Replacements in a nanobody designed against Nocardia methionine--tRNA ligase

The target is methionine--tRNA ligase from Nocardia, possibly a single domain of it: MIEIDDFTKIDIRVGTVVECTEIAGSHSILRLTVDFGDGVSRTVLSGLKKLYSPADLLGYSFAFIVNLRPRVMMGQESQGMMLTIESDPPALLPVSPEIAPGSRLL

The starting nanobody, numbered sequentially like the target, is: QVQLQESGGGLVQAGGSLRLSCAASGSISDIDVRGWYRQAPGKQRELVAVIRRGYTYYADSVKGRFTISRDNAKNTVYLQMDSLRPEDTAVYYCNARDAHWTGDRYWGQGTQVTVSS

The predicted pose of the binder on its target:
Amino acid sequence: MIEIDDFTKIDIRVGTVVECTEIAGSHSILRLTVDFGDGVSRTVLSGLKKLYSPADLLGYSFAFIVNLRPRVMMGQESQGMMLTIESDPPALLPVSPEIAPGSRLL
Amino acid sequence: QVQLQESGGGLVQAGGSLRLSCAASGSISDIDVRGWYRQAPGKQRELVAVIRRGYTYYADSVKGRFTISRDNAKNTVYLQMDSLRPEDTAVYYCNARDAHWTGDRYWGQGTQVTVSS
Repeated sequence: MIEIDDFTKIDIRVGTVVECTEIAGSHSILRLTVDFGDGVSRTVLSGLKKLYSPADLLGYSFAFIVNLRPRVMMGQESQGMMLTIESDPPALLPVSPEIAPGSRLL
Repeated sequence: QVQLQESGGGLVQAGGSLRLSCAASGSISDIDVRGWYRQAPGKQRELVAVIRRGYTYYADSVKGRFTISRDNAKNTVYLQMDSLRPEDTAVYYCNARDAHWTGDRYWGQGTQVTVSS
């Protein structure tokens, strides 16, 4: 059980994928450049490659945790985490194109 | 219903150029994502290029040689293929996708591109 103060520490925003590239040597990780409507794009590394291609992500919007401590994966820094459905198979949580990048989730 | 018609394929010598076209018709108001795929004999279909709202993606094998573009007035996307190589030989398919991620995907019938050495 967590307290409301624990929840308020989490910053979840709508972001639009504006670039999606593959990382040499990785069979599982895609490098996303994500726009959150604040003029500063963030890099997010996500293990989506086995199931999804750049065509599935480019220009679409999803929910991201944006205040995680950055971590290095495959020699590149990840500045957030995409929220996905942990299912078999895994599924994405798309956000309608009408919703502005940077919109906060509660 | 959305229908996609590819054209512009053919036989060309290595180092040559071709321009593929993909015209879209039907209920196209929600079609936002357009792309090109190719399939060589005995291989799986692979993504070549995507365009959506000015965002583009190119497979590493074609970067710097191929350019995807879109003419919204004609509901047509193009693939300009320069510096063609024999390994570019394939049937090229255009693809269209809804602005909503969960929407439908549509495929053309394909156009053959053959690059001779």

Every structure and binding outcome here is computed rather than measured.

The first mutant changes binder tyrosine 57 to lysine, which is predicted to reduce affinity sharply from the starting design, our initial reference. Tyr57, in CDR2, rests against target Pro54, while the lysine mutant has no reliable pose. Aromatic rings stack well on proline, and a flexible, charged chain is probably a poor substitute.

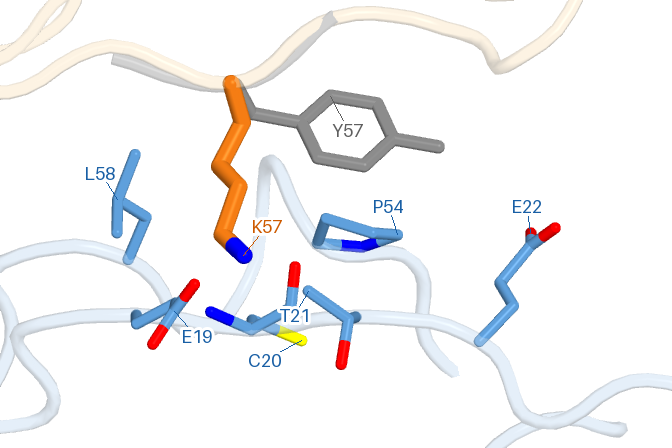
Tyrosine 57 to lysine, overlaid on the reference pose near target Glu22, Pro54 and Leu58, with the old side chain gray, the new one orange and target residues blue. Here and below, any dashes link polar atoms that lie close in one sampled model; the text follows the consensus of the predictions, so the two can differ.

With binder threonine 56 to asparagine, predicted affinity turns out much lower. This CDR2 residue only grazes target Leu58, yet the mutant cannot be placed with confidence. So slight a contact does not explain the loss, though threonine's branched side chain may help shape the loop.

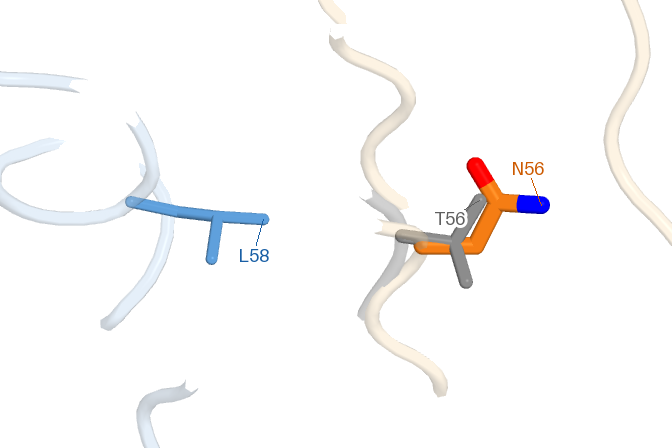
Threonine 56 to asparagine, overlaid on the reference pose beside target Leu58.

Pairing binder tyrosine 55 to phenylalanine with tyrosine 57 to lysine is predicted to give a far poorer binder. Tyr55, also in CDR2, lies against target Val18, Leu58 and Gly59, and the mutant has no dependable pose. Lys57 does comparable damage alone, so we learn little about removing the Tyr55 hydroxyl.

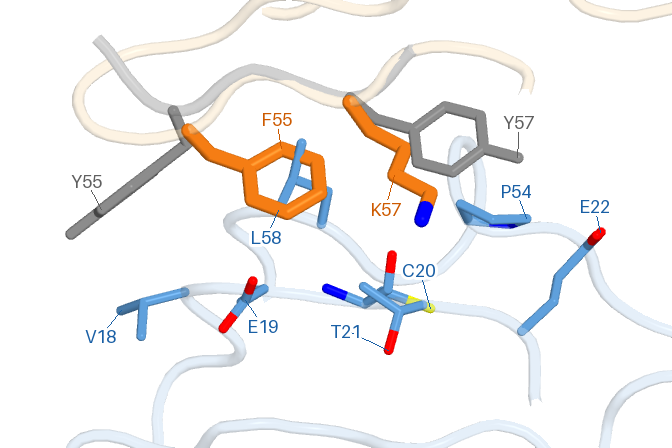
Tyrosine 55 to phenylalanine and tyrosine 57 to lysine, overlaid on the reference pose near target Val18, Pro54 and Leu58.

Here is the call for binder valine 50 to alanine with alanine 99 to glycine: predicted binding is up by a lot. In CDR2, Val50 touches target Ala55 and Leu58, whereas Ala50 reaches only Ala55. In CDR3, Ala99 brushes target Tyr60 and Pro97, and Gly99 makes no lasting contact.

The pose shifts as well. Binder Arg34 gains hydrogen bonds to the target's Ala55 backbone and Tyr60, and binder Tyr37 gains one to target Ser53. Binder Asp60 no longer sits near the like charge of target Glu22. In exchange, binder Val33 leaves target Tyr60, and binder Arg97 gives up its bond to the Ala55 backbone. Smaller side chains may let the nanobody settle more favorably, but neither replacement can be credited alone. Both carry forward as the new reference.

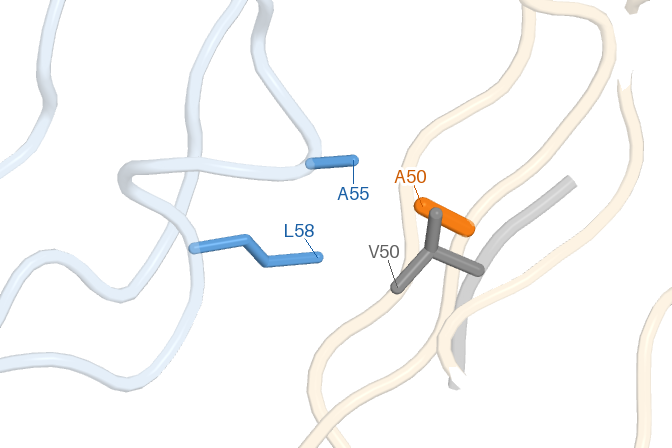
Valine 50 to alanine beside target Ala55 and Leu58.

The mutant with binder tyrosine 57 to tryptophan is predicted to perform worse than the reference. In the shifted pose, Tyr57 hydrogen bonds to target Glu22 besides resting on Pro54. Tryptophan keeps the proline contact but bonds to the target's Cys20 backbone instead, and the bonds from binder Arg34 to target Tyr60 and binder Tyr37 to target Ser53 disappear. The larger ring seems to fit less well. Tyr57 stays.

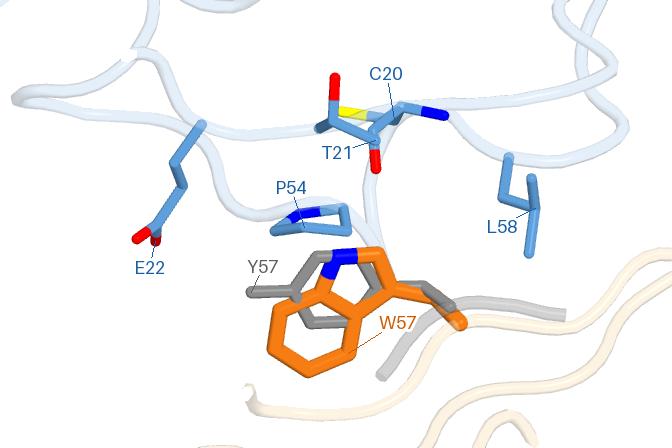
Tyrosine 57 to tryptophan among target Cys20, Glu22, Pro54 and Leu58.

For binder arginine 52 to serine with tyrosine 55 to tryptophan, the computed result is a large loss relative to the reference. Arg52, in CDR2, hydrogen bonds to the backbone of target Gly59 and lies along Gly59 and Tyr60, next to the patch that binder Tyr55 covers. No trustworthy pose emerges for the mutant. Serine may be too short or tryptophan too bulky, and the pair cannot tell us which.

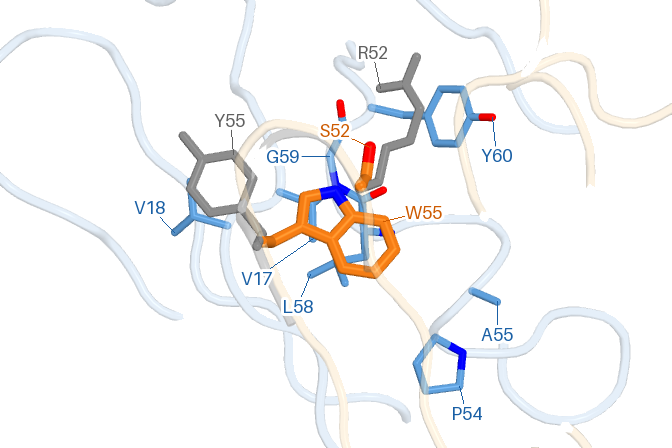
Arginine 52 to serine and tyrosine 55 to tryptophan, overlaid on the reference pose near target Val18, Leu58, Gly59 and Tyr60.

Binder threonine 56 to phenylalanine is a strongly affinity-reducing change in the prediction. The faint contact with target Leu58 gives way to an uncertain pose, as it does with asparagine. With a polar and an aromatic substitute both faring badly, I suspect threonine matters for the shape of CDR2, although the contacts cannot show that.

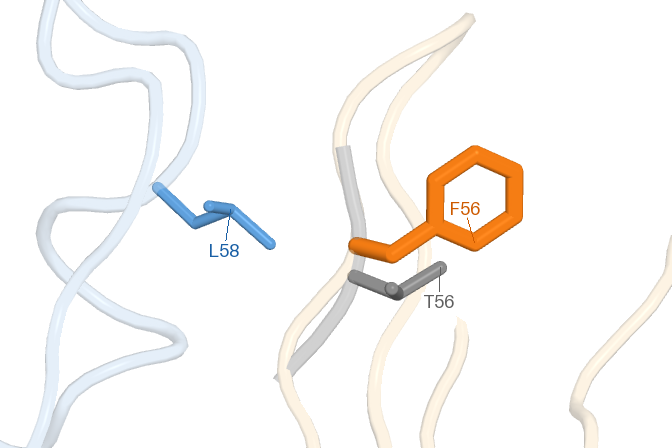
Threonine 56 to phenylalanine beside target Leu58.

Following binder arginine 105 to leucine, predicted affinity turns out higher. Arg105, in CDR3, forms a salt bridge with target Asp56, while leucine has no persistent target contact. The bonds from binder Arg34 to target Tyr60 and binder Tyr37 to target Ser53 also go, so the contacts do not explain the gain. Possibly a third arginine is surplus where binder Arg34 and Arg97 can already pair with Asp56. Leu105 joins the reference.

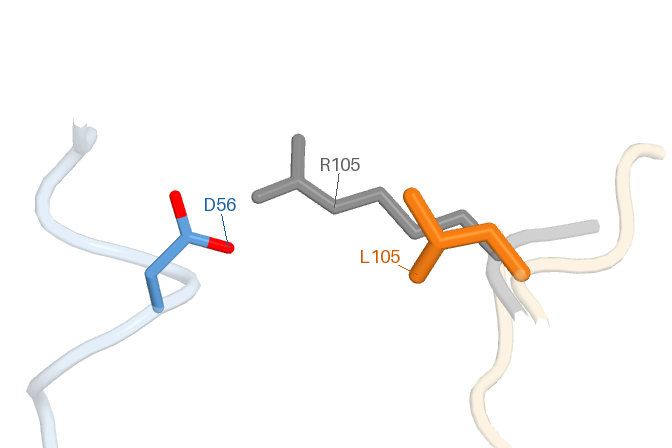
Arginine 105 to leucine near target Asp56.

Against that reference, binder arginine 34 to serine with threonine 56 to isoleucine is predicted to leave a poorer binder. Arg34, in CDR1, touches target Ala55, hydrogen bonds to its backbone and makes a salt bridge with target Asp56. Serine keeps none of this, while Ile56 skims target Leu58 just as threonine does. The missing arginine is the more visible cause, but isoleucine may contribute.

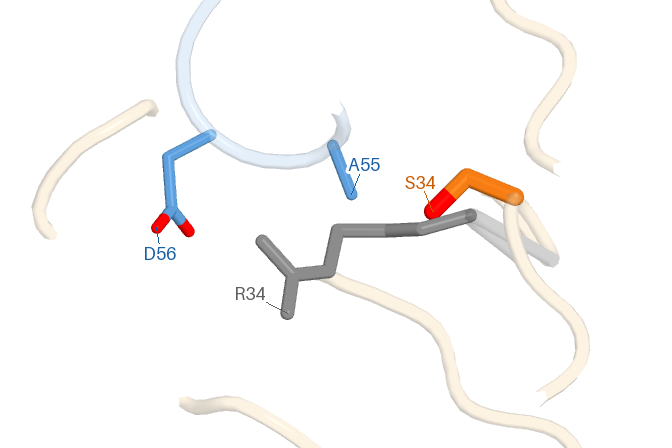
Arginine 34 to serine near target Ala55 and Asp56.

The call for binder tyrosine 55 to valine is that predicted binding is far down. Tyrosine spans target Val18, Leu58 and Gly59, and with valine the complex has no convincing pose. Valine is hydrophobic but short, so the patch likely needs reach and a broad face as well.

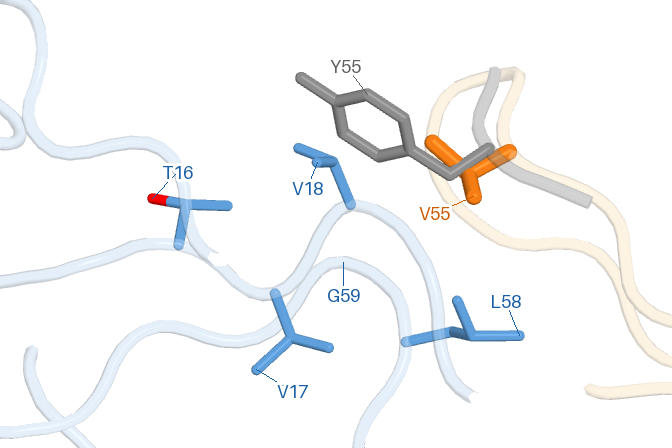
Tyrosine 55 to valine near target Val18, Leu58 and Gly59.

Combining binder isoleucine 51 to glycine with tyrosine 55 to leucine gives a mutant expected to perform worse than the reference. Ile51, in CDR2, has a marginal contact with target Leu58 that glycine lacks. Leu55 still meets target Val18 and Leu58 but misses Gly59. Binder Arg53 loses its hydrogen bond to the Gly59 backbone, and binder Asp32 gains one to target Tyr60. Leucine appears to cover only part of the tyrosine's footprint, though glycine could also loosen the loop.

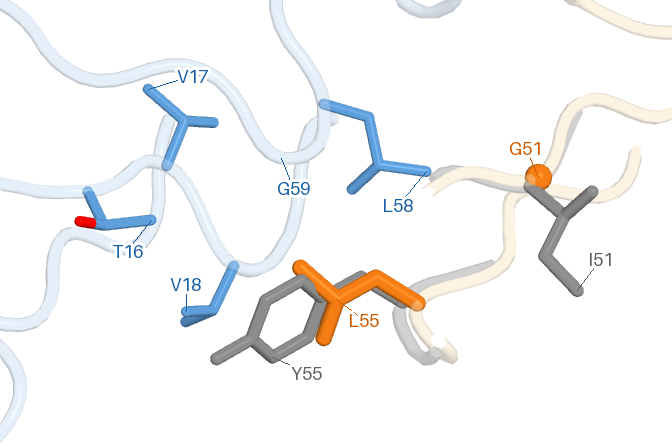
Isoleucine 51 to glycine and tyrosine 55 to leucine near target Val18, Leu58 and Gly59.

For binder tyrosine 57 to glutamate, the modelled result is a large loss in binding. Glutamate trades the contact with target Pro54 for contacts with Glu19, Cys20 and Leu58, including a hydrogen bond to the Cys20 backbone. This brings its negative charge close to that of Glu19, and binder Leu47 also comes off target Ala55. Repulsion plausibly hurts, but since lysine fares badly here too, losing the ring may be the shared problem.

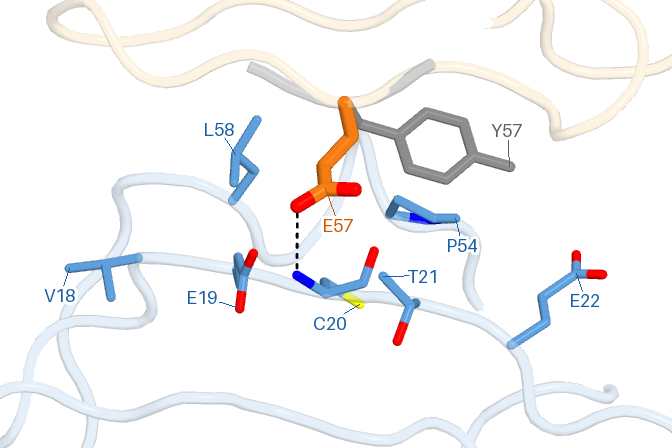
Tyrosine 57 to glutamate among target Glu19, Cys20, Pro54 and Leu58.

Binder arginine 34 to valine together with arginine 52 to glutamine is predicted to be strongly affinity-reducing. Val34 loses the arginine's hold on target Ala55 and Asp56. Gln52 lies against target Leu58, Gly59 and Tyr60 but lacks the hydrogen bond to the Gly59 backbone. Binder Asp32 picks up a bond to target Tyr60, apparently too little to make up for two polar anchors, whose separate worth remains unknown.

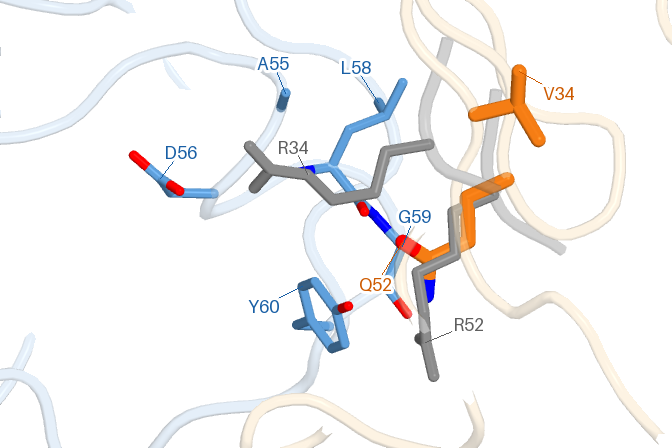
Arginine 34 to valine and arginine 52 to glutamine near target Ala55, Asp56, Gly59 and Tyr60.

After binder arginine 34 to phenylalanine with tryptophan 101 to leucine, computed affinity turns out much lower. Trp101, in CDR3, nestles among target Tyr52, Tyr60, Leu92 and Pro94 and hydrogen bonds to the Asp56 backbone. The mutant cannot be reliably positioned. Leucine offers less surface and no side-chain donor, and phenylalanine cannot reproduce the Arg34 salt bridge, so either could be responsible.

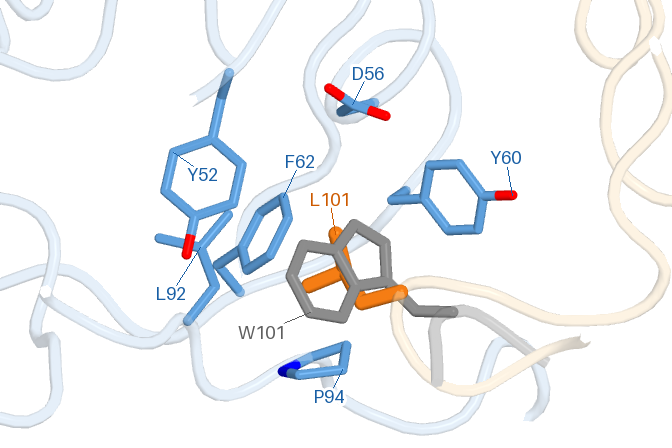
Tryptophan 101 to leucine, overlaid on the reference pose among target Tyr52, Asp56, Tyr60, Leu92 and Pro94.

Binder alanine 50 to proline with tyrosine 57 to phenylalanine is predicted to leave a much poorer binder than the reference. The original residues sit on target Ala55 and Pro54 respectively, and the mutant's pose is uncertain. Proline removes a backbone NH and may distort the strand leading into CDR2, while phenylalanine drops a hydroxyl. Their effects cannot be separated.

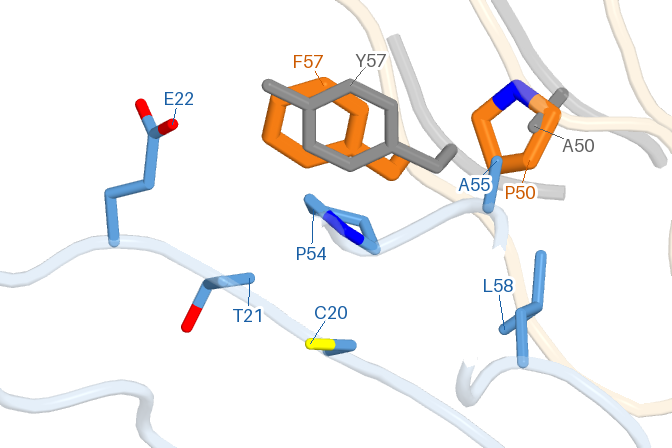
Alanine 50 to proline and tyrosine 57 to phenylalanine, overlaid on the reference pose near target Pro54, Ala55 and Leu58.

For binder tyrosine 55 to lysine with tryptophan 101 to tyrosine, the call is that predicted binding is sharply down. Lys55 reaches target Val18 and Leu58 but not Gly59. Tyr101 keeps the bond to the target's Asp56 backbone and the contacts with Tyr60, Leu92 and Pro94, and it now leans on Asp56 while missing Tyr52. Binder Arg52 loses its bond to the Gly59 backbone, and binder Tyr37 regains one to target Ser53. A charge on a hydrophobic patch and a smaller ring are both plausible costs.

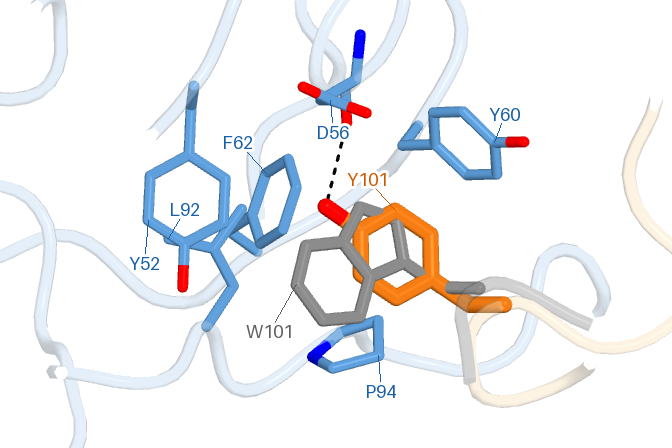
Tryptophan 101 to tyrosine among target Tyr52, Asp56, Tyr60, Leu92 and Pro94.

The best design overall carries valine 50 to alanine, alanine 99 to glycine and arginine 105 to leucine. It is predicted to bind far better than the start, with moderate confidence in the modelled interface. Its sequence is: QVQLQESGGGLVQAGGSLRLSCAASGSISDIDVRGWYRQAPGKQRELVAAIRRGYTYYADSVKGRFTISRDNAKNTVYLQMDSLRPEDTAVYYCNARDGHWTGDLYWGQGTQVTVSS

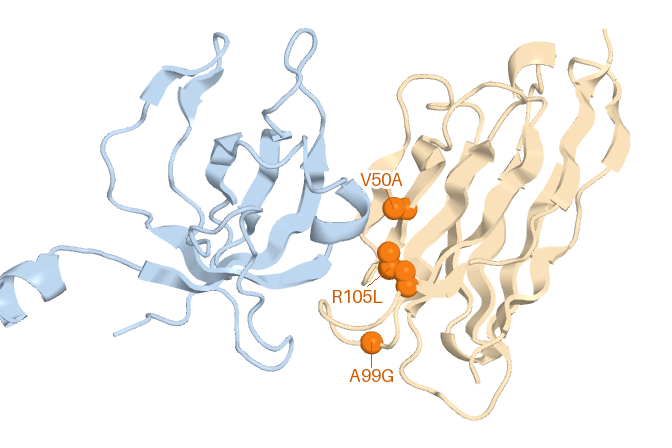
The whole final complex, with the target pale blue, the binder pale orange and side chains that differ from the start as orange spheres.

The predictions favor a binder that covers the target's short Pro54 to Asp56 helix and the adjoining Leu58 to Tyr60 stretch with aromatic rings and well-placed arginines. The clearest preferences are binder Tyr55 across target Val18, Leu58 and Gly59, and binder Tyr57 on target Pro54. Binder Trp101 fills the site formed by target Tyr52, Tyr60, Leu92 and Pro94. Binder Arg34 and Arg97 pair with target Asp56, binder Arg52 and Arg53 bond to the target's Gly59 backbone, and framework Leu47 rests on the helix. The case for Arg34, Arg52 and Trp101 comes from their contacts and from paired replacements, while Leu47, Arg53 and Arg97 are never varied.

Elsewhere on the binder, the predictions favor the small Ala50 and Gly99 as a pair, leucine over a further arginine at 105, and threonine at 56 despite its minimal contact. They argue against a short side chain at 55, either charge or a larger ring at 57, and giving up the side chains that bond to the target's backbone.